# Mutating a nanobody against a Sporomusa DUF3842 protein

The target is a DUF3842 family protein from Sporomusa, possibly a single domain of it.

Target sequence: MYIAVIDGQGGGIGRVIIDRVRNEFRNSVEILAIGTNSQATSVMLRAGANEGATGENAVICNIDEVDLILGPLSIILPNSMKGELTAKMAKRVVTCKARKILLPIHRNNIDLIGIQSEPLPHMVEELVIQMKHYIQSGRRE

Starting nanobody: EVQLVESGGGVVQPGGSLRLSCVASRIISPIRPMAWYRQTPGNQRDWLATILSRSGALYADSVKGRFTVSRDNAKNTVYLQMNSLRPEDTALYYCRDVRDDYWGQGTLVTVSS

Backbone model:
């Protein structure tokens, strides 16, 4: 299973995701870290990604090859992460065929109904549960 | 569009072994997740195993240690090796392309004395 983890700024969210996914799945998954900047990419590589790439063209060139995309909700929001997440990146992520499992973390003027505030480690545990559901379920309703 | 064709089903005695094959009509990425399921009449399909990479896999607790999923990417084929078969393993067995949700027609396995 080929997984893209997309993050920006300091790469902190991507780091926690990759660390937990690597712990759960070990070498059974291939992880491409895509940072919106080089620091985020480096942080995610150190967390256990197999490969890293940075910037808009990294998303454009790779997003059709992955099975699953992980990251904060902001990766589908145009001009998020202080503008490092371009509108073109957000469009490609949201429209590509890969399954998206996103944490409800963003700094935009958006309210999400039905979401309970949780510490990052708890949200990442739920993300792993949803990954297993994707892998195991014949249908998701 | 991808077509998946299962084969290798048949009648086997308890404690026996079978190897199922799933051939894809197109080249599939060597790390694309491919899965096996089984179904008995009147029941939902049960997940058995998913191969996540060239060799990495996940198994349902009910078959762990008895079933092994593998792939031959040169032949566009996924295998399910079934050992120590029991009467409760009698079912129609399906393979699935997890990403694109393609299913095969199934192959029947019957375990009886």
């Amino acid at each position: 299973m080929y997984i893209a983890v997309i993050d920006g700024q300091g790469g902190g969210i991507g780091r926690v995701i990759i660390d937990r996914v690597r712990n759960e799945f070990r070498n059974s998954v291939e992880i491409l870290a895509i940072g919106t900047n080089s620091q985020a990419t480096s942080v995610m590589l150190r967390a256990g990604a197999n490969e890293g790439a940075t910037g808009e063209n990294a998303v454009i060139c790779n997003i059709d090859e992955v099975d699953l995309i992980l990251g904060p909700l902001s990766i589908i929001l145009p001009n998020s992460m202080k503008g490092e997440l371009t509108a073109k990146m957000a469009k490609r992520v949201v429209t590509c065929k890969a399954r998206k499992i996103l944490l409800p973390i963003h700094r935009n003027n958006i309210d999400l109904i039905g979401i309970q505030s949780e510490p990052l480690p708890h949200m990442v545990e739920e993300l792993v549960i949803q990954m297993k559901h994707y892998i195991q379920s014949g249908r998701r309703e | 569009e991808v077509q998946l064709v299962e084969s290798g089903g048949g009648v086997v005695q308890p404690g026996g072994s079978l190897r199922l094959s799933c051939v894809a009509s197109r080249i599939i990425s060597p790390i694309r997740p491919m899965a096996w399921y089984r179904q008995t009449p009147g029941n939902q399909r049960d997940w058995l195993a998913t191969i996540l990479s060239r060799s990495g896999a996940l198994y349902a607790d009910s078959v762990k240690g008895r079933f092994t999923v593998s792939r031959d990417n040169a032949k566009n084929t996924v295998y399910l090796q079934m050992n120590s078969l029991r009467p409760e393993d009698t079912a129609l067995y399906y393979c699935r392309d997890v990403r694109d949700d393609y299913w095969g027609q199934g192959t029947l396995v019957t375990v009886s004395s």

The site includes the target's N-terminal M1 and Y2, its F25, S28, E30 and D67, and its last helix and tail, Y134 to E141. Numbering runs sequentially along each chain, and residues belong to the binder unless labelled as the target's.

All structures and outcomes here are computed predictions, with no experimental check. Each step is compared with the baseline, the best design so far.

## Step 1: P33L+L52Y+D100L

Q: P33 touches target M1 and D67, L52 touches target M1, S28 and I135, and D100 grazes target K97. Is P33L+L52Y+D100L better, worse or the same?

A: Worse, by prediction. L33 adds target Y134, Y52 hydrogen-bonds to target S28, and L100 makes no lasting contact. However, I31 loses its hold on target M1, Y2 and E30, suggesting that the added bulk displaces it.

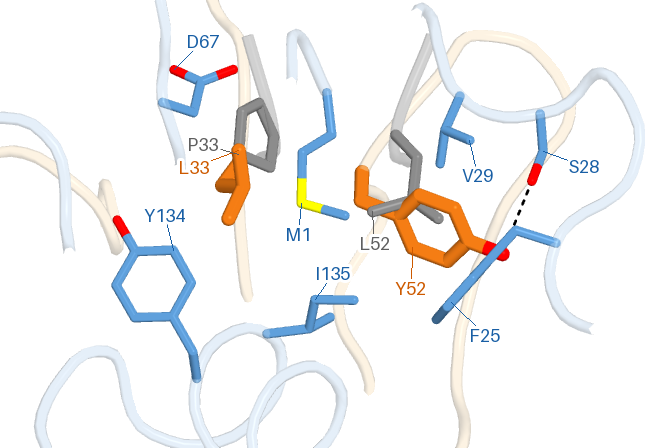
L52Y and P33L near target M1, S28 and Y134, with old side chains gray, new ones orange and target residues blue. These views use one predicted model apiece and draw its polar contacts as dashes; the text counts only contacts that most of the models share.

## Step 2: P33R+G56Y+R99E

Q: P33 and R99 both lie against target D67, and G56 brushes target S28. Is P33R+G56Y+R99E worth making?

A: Probably not; binding is predicted to fall sharply. The binder shifts, R33 reaching target Y134 and I135 and Y56 reaching target E24, while I31 comes away. E99 leaves target D67, plausibly through charge repulsion.

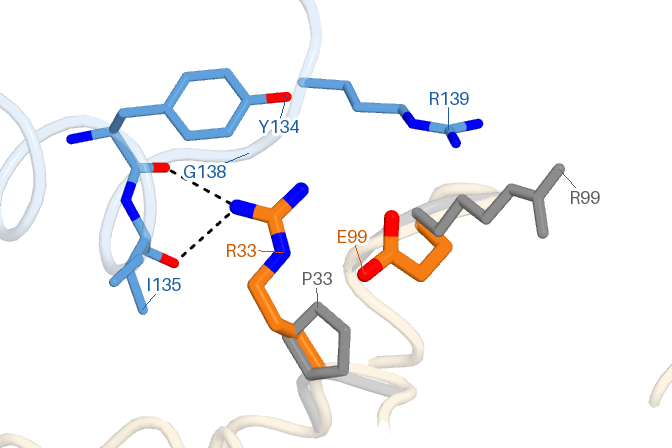
P33R and R99E near target Y134, I135 and R139, with the old binder laid onto the new pose.

## Step 3: P33T+T50R+L58D

Q: P33 meets target M1 and D67. T50 hydrogen-bonds to the backbone of target I135, and L58 rests on target F25 and I135. P33T+T50R+L58D would impair recognition: true?

A: True, severely so in the prediction, which finds no reliable binding arrangement. Two new charges beside a hydrophobic patch are a possible cause.

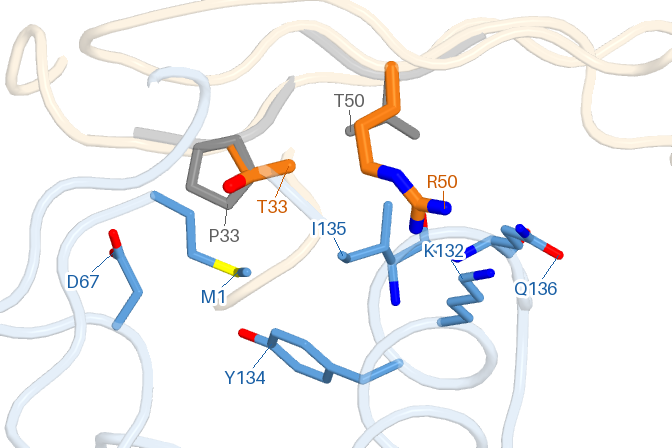
P33T and T50R near target M1, D67 and I135, with the variant laid onto the earlier pose.

## Step 4: I31L

Q: I31, in CDR1, shares a backbone hydrogen bond with target M1 and leans on target Y2 and E30. Does I31L hurt binding?

A: No, predicted binding is essentially unchanged, and the baseline stays. Leucine keeps the same contacts, so either of these similar aliphatic side chains seems to fit.

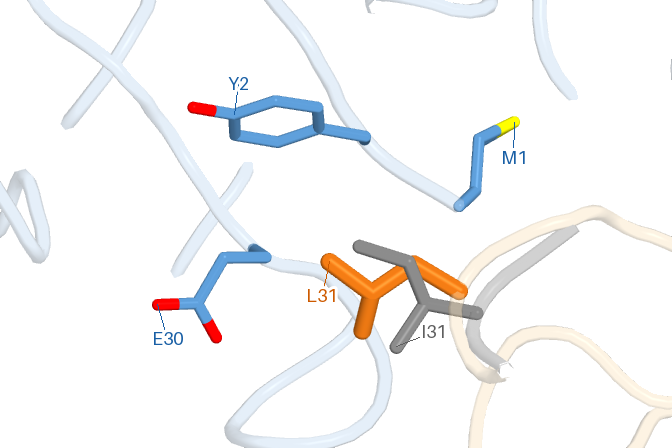
I31L beside target M1, Y2 and E30.

## Step 5: L52V

Q: L52, in CDR2, shares a backbone hydrogen bond with target M1 and nestles among target M1, S28 and I135. True or false: L52V strengthens binding.

A: False; modelled binding gets weaker. Valine keeps the hydrogen bond but packs only against target I135. It is probably too short to span this spot.

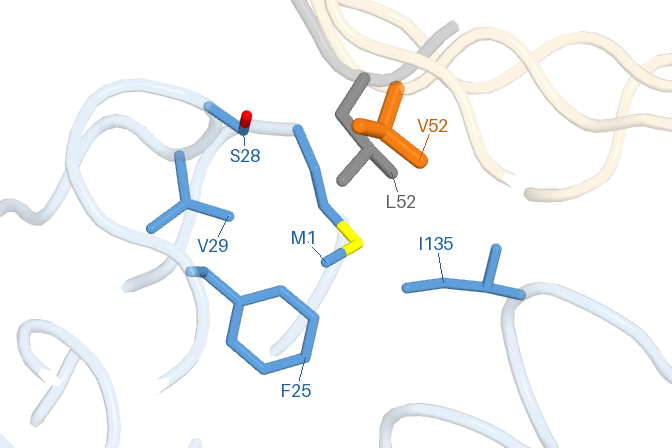
L52V among target M1, S28 and I135.

## Step 6: V98M

Q: V98, in CDR3, rests against target Y134. What is the expected outcome of V98M?

A: Probably improved binding, and this becomes the baseline. The backbone of M98 hydrogen-bonds to target Y134, R99 forms a salt bridge with target D67, and S53 bonds to the backbone of target S28. The gain may come from the loops resettling more than from methionine's own packing.

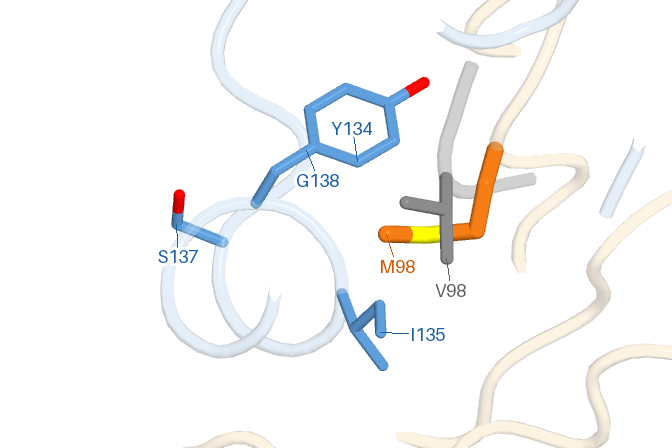
V98M beside target Y134, I135 and G138.

## Step 7: M34I+D101L

Q: Neither M34, in CDR1, nor D101, in CDR3, has a lasting target contact. Is M34I+D101L better, worse or the same?

A: Better, the prediction says, and both mutations carry forward. L101 lies along target R139, R140 and E141, and M98 gains a backbone hydrogen bond with target R139. Leucine may suit the aliphatic stems of these charged residues. I34 makes no steady contact, though an indirect contribution remains possible.

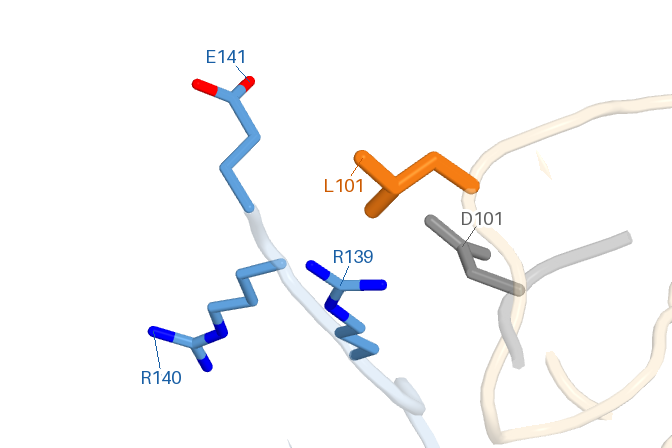
D101L beside target R139, R140 and E141.

## Step 8: S55T+M98V+R99G

Q: S55 has no steady partner, M98 touches target Y134, I135 and G138, and R99 forms a salt bridge with target D67. Is S55T+M98V+R99G worth trying?

A: Probably, yes. A gain is predicted, making this the baseline. V98 keeps target Y134, G138 and the backbone bond with target R139, which R96 now also bonds to. T55 stays clear of the target, and G99 gives up the salt bridge. Glycine may let CDR3 settle against the tail, but the mutations are not tested separately.

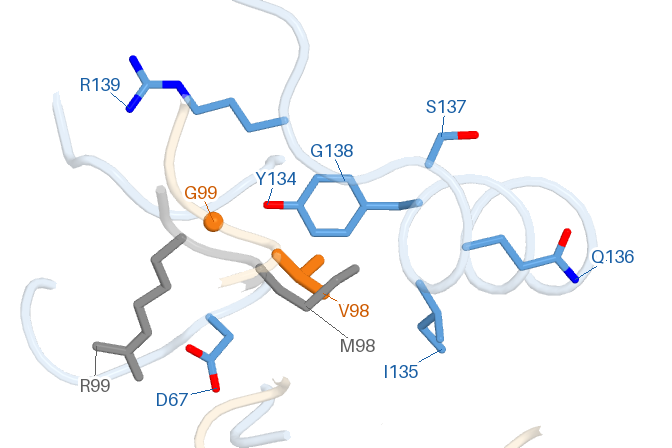
M98V and R99G near target D67, Y134 and R139.

## Step 9: I31T+L101D

Q: I31 leans on target Y2 and E30, and L101 on target R139 to E141. I31T+L101D would impair recognition: true?

A: True, recognition is predicted to suffer. T31 retains only its backbone bond with target M1, and D101 touches only target E141, a like charge. Both positions lose nonpolar packing, and either could be responsible.

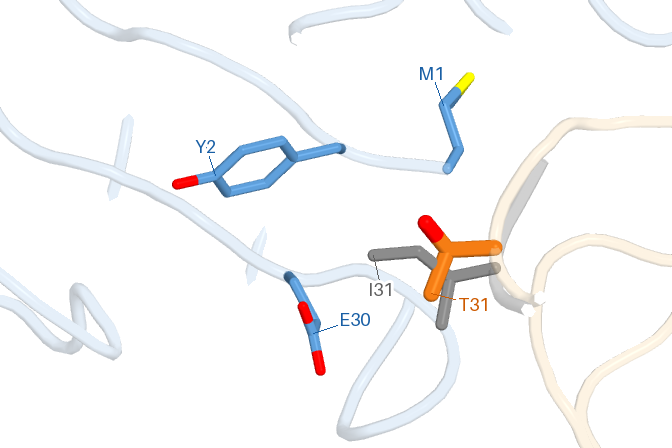
I31T beside target M1, Y2 and E30.

## Step 10: I31F+G99R

Q: I31 sits against target Y2 and E30, while G99 skims target K97, Y134 and R139. Does I31F+G99R hurt binding?

A: Yes, it hurts predicted binding. F31 loses target Y2, perhaps because a ring fits poorly here. R99 restores the salt bridge with target D67, which is not enough to make the pair an improvement.

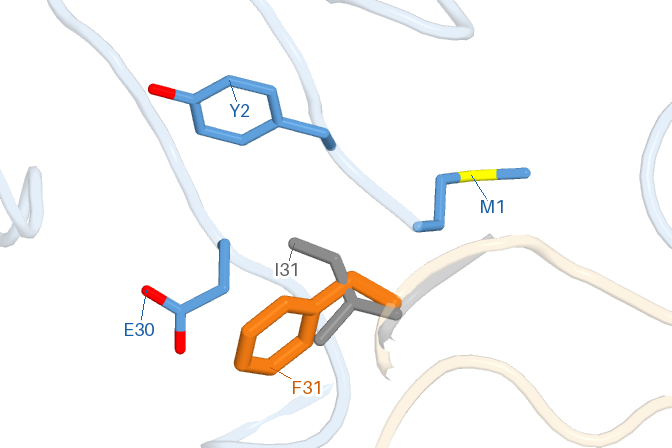
I31F beside target M1, Y2 and E30.

## Step 11: I31P+L52W+L58N

Q: I31 and L52 both form backbone bonds with target M1, and L58 touches target I135. True or false: I31P+L52W+L58N strengthens binding.

A: False; computed binding is much weaker. The binder moves and both bonds vanish. W52 now reaches target D67 and Y134, while N58 still touches target I135. Proline lacks a backbone NH and tryptophan needs more room, so either might disrupt the hold on target M1.

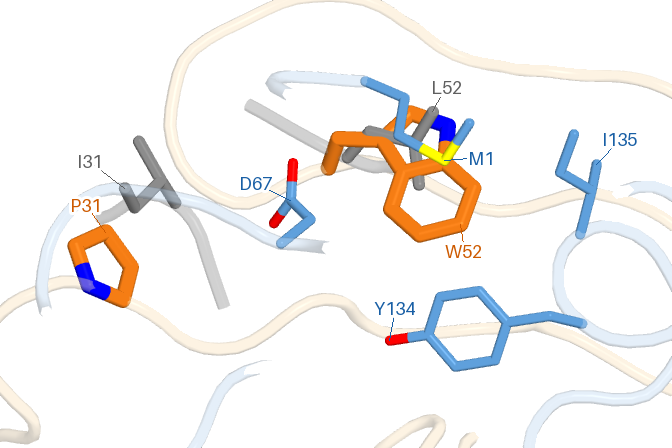
L52W and I31P near target M1, D67 and Y134, with the old binder laid onto the new pose.

## Step 12: I31L+R96G+V98P

Q: I31 touches target Y2 and E30, R96 bonds to the backbone of target S137 and R139, and V98 pairs with target R139. What is expected of I31L+R96G+V98P?

A: Probably much diminished binding. L31 keeps its contacts, but G96 has none, P98 bonds to target G138 instead, and L101 loses target R139 and R140. Since I31L alone was neutral earlier, the CDR3 mutations are the likelier cause.

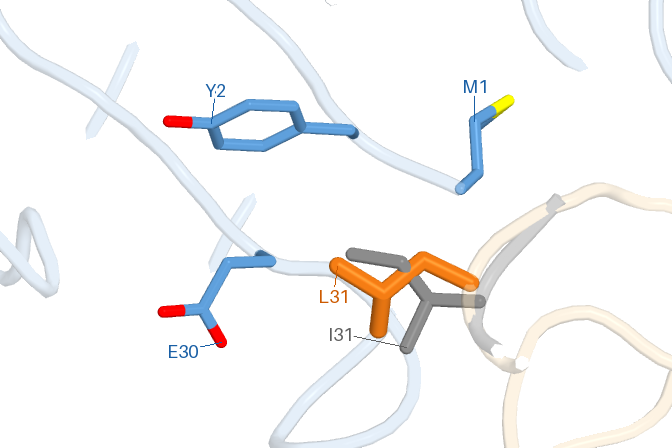
I31L next to target M1, Y2 and E30.

## Step 13: V98F

Q: V98 rests on target Y134 and G138 and pairs with the backbone of target R139. Is V98F better, worse or the same?

A: Far worse, as modelled. F98 keeps those contacts and adds target M1 and I135, so the contacts do not explain the drop. A rigid ring may strain a space that accepts valine or flexible methionine.

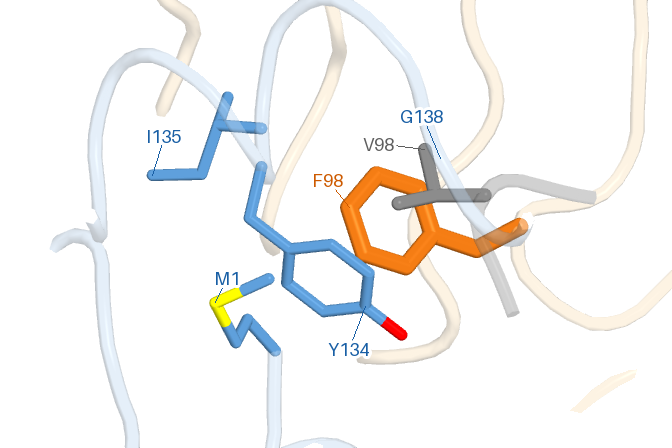
V98F among target M1, Y134, I135 and G138.

## Step 14: R96P

Q: R96, at the base of CDR3, hydrogen-bonds to the backbone of target S137 and R139. Is R96P worth making?

A: Probably not; a steep fall in binding is predicted. P96 loses both bonds, and Y37, V98 and L101 each lose a contact. Arginine likely pins the tail by donating hydrogen bonds to its carbonyls, which neither proline nor glycine can mimic. Proline may also distort the strand.

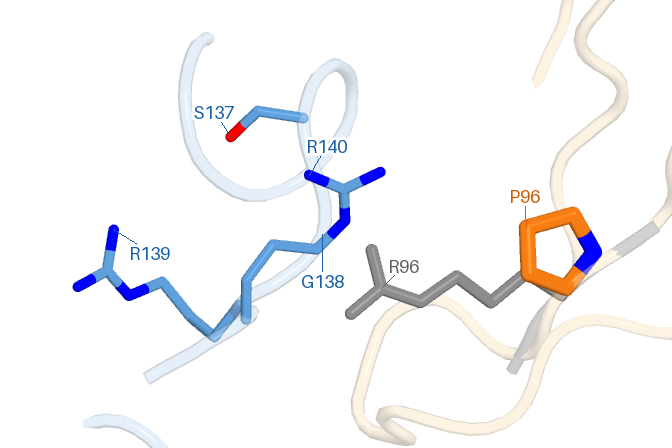
R96P beside target S137 to R140.

## Step 15: S53A

Q: S53, in CDR2, lies against target S28. S53A would impair recognition: true?

A: True, and the predicted loss is large. A53 makes no lasting contact, the binder shifts, and Y37 stops packing against target Q136. The hydroxyl may help position CDR2, though one lost contact hardly explains so large an effect.

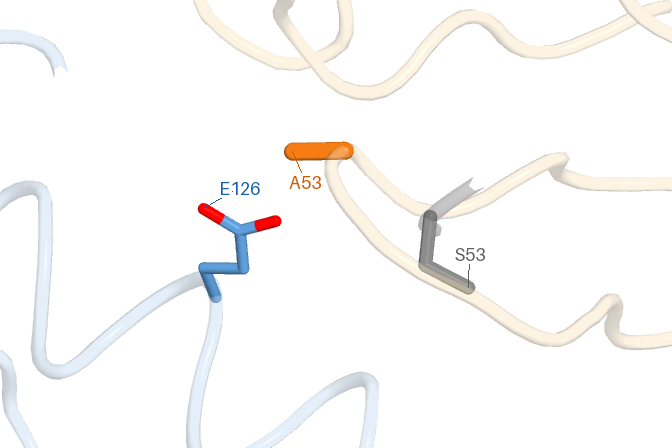
S53A with target E126, the old binder laid onto the new pose.

## Step 16: L52Y+G56L+A57V

Q: L52 sits among target M1, S28 and I135, while G56 and A57 only brush target S28. Does L52Y+G56L+A57V hurt binding?

A: Yes, predicted binding suffers greatly, and no dependable pose emerges. Three larger side chains may crowd CDR2, and the turn may need its glycine.

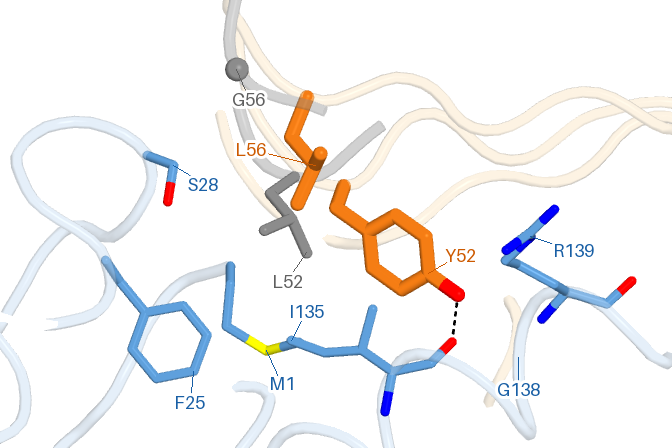
L52Y and G56L near target M1, F25, S28 and I135.

## The resulting design

The best design comes from step 8 and carries M34I+S55T+R99G+D101L, with position 98 back to valine. It is predicted to bind far better than the start, with a confidently modelled interface.

Final sequence: EVQLVESGGGVVQPGGSLRLSCVASRIISPIRPIAWYRQTPGNQRDWLATILSRTGALYADSVKGRFTVSRDNAKNTVYLQMNSLRPEDTALYYCRDVGDLYWGQGTLVTVSS

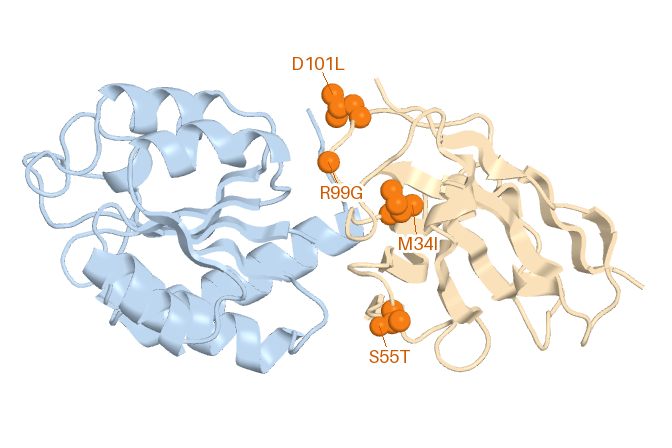
The whole final complex, target pale blue and binder pale orange, with side chains that differ from the start as orange spheres.

## What this target wants

The predictions favor a binder that holds both ends of the target chain. At the N-terminus, positions 31 and 52 form backbone bonds with target M1. Isoleucine or leucine suits 31, leucine suits 52, and P33 and S53 are best retained.

At the C-terminus, T50 and L58 cover target I135, while framework Y37 and W47 meet target Q136. Along the tail, the predictions favor arginine at 96, valine or methionine at 98, and leucine at 101. Position 99 can be glycine, as a salt bridge with target D67 appears dispensable.

They disfavor shortening L52, removing the S53 hydroxyl, proline at 96 and phenylalanine at 98. Bulky CDR2 residues and charges near target I135 also fare poorly, though only combinations test them. Extra contacts alone do not ensure better predicted binding.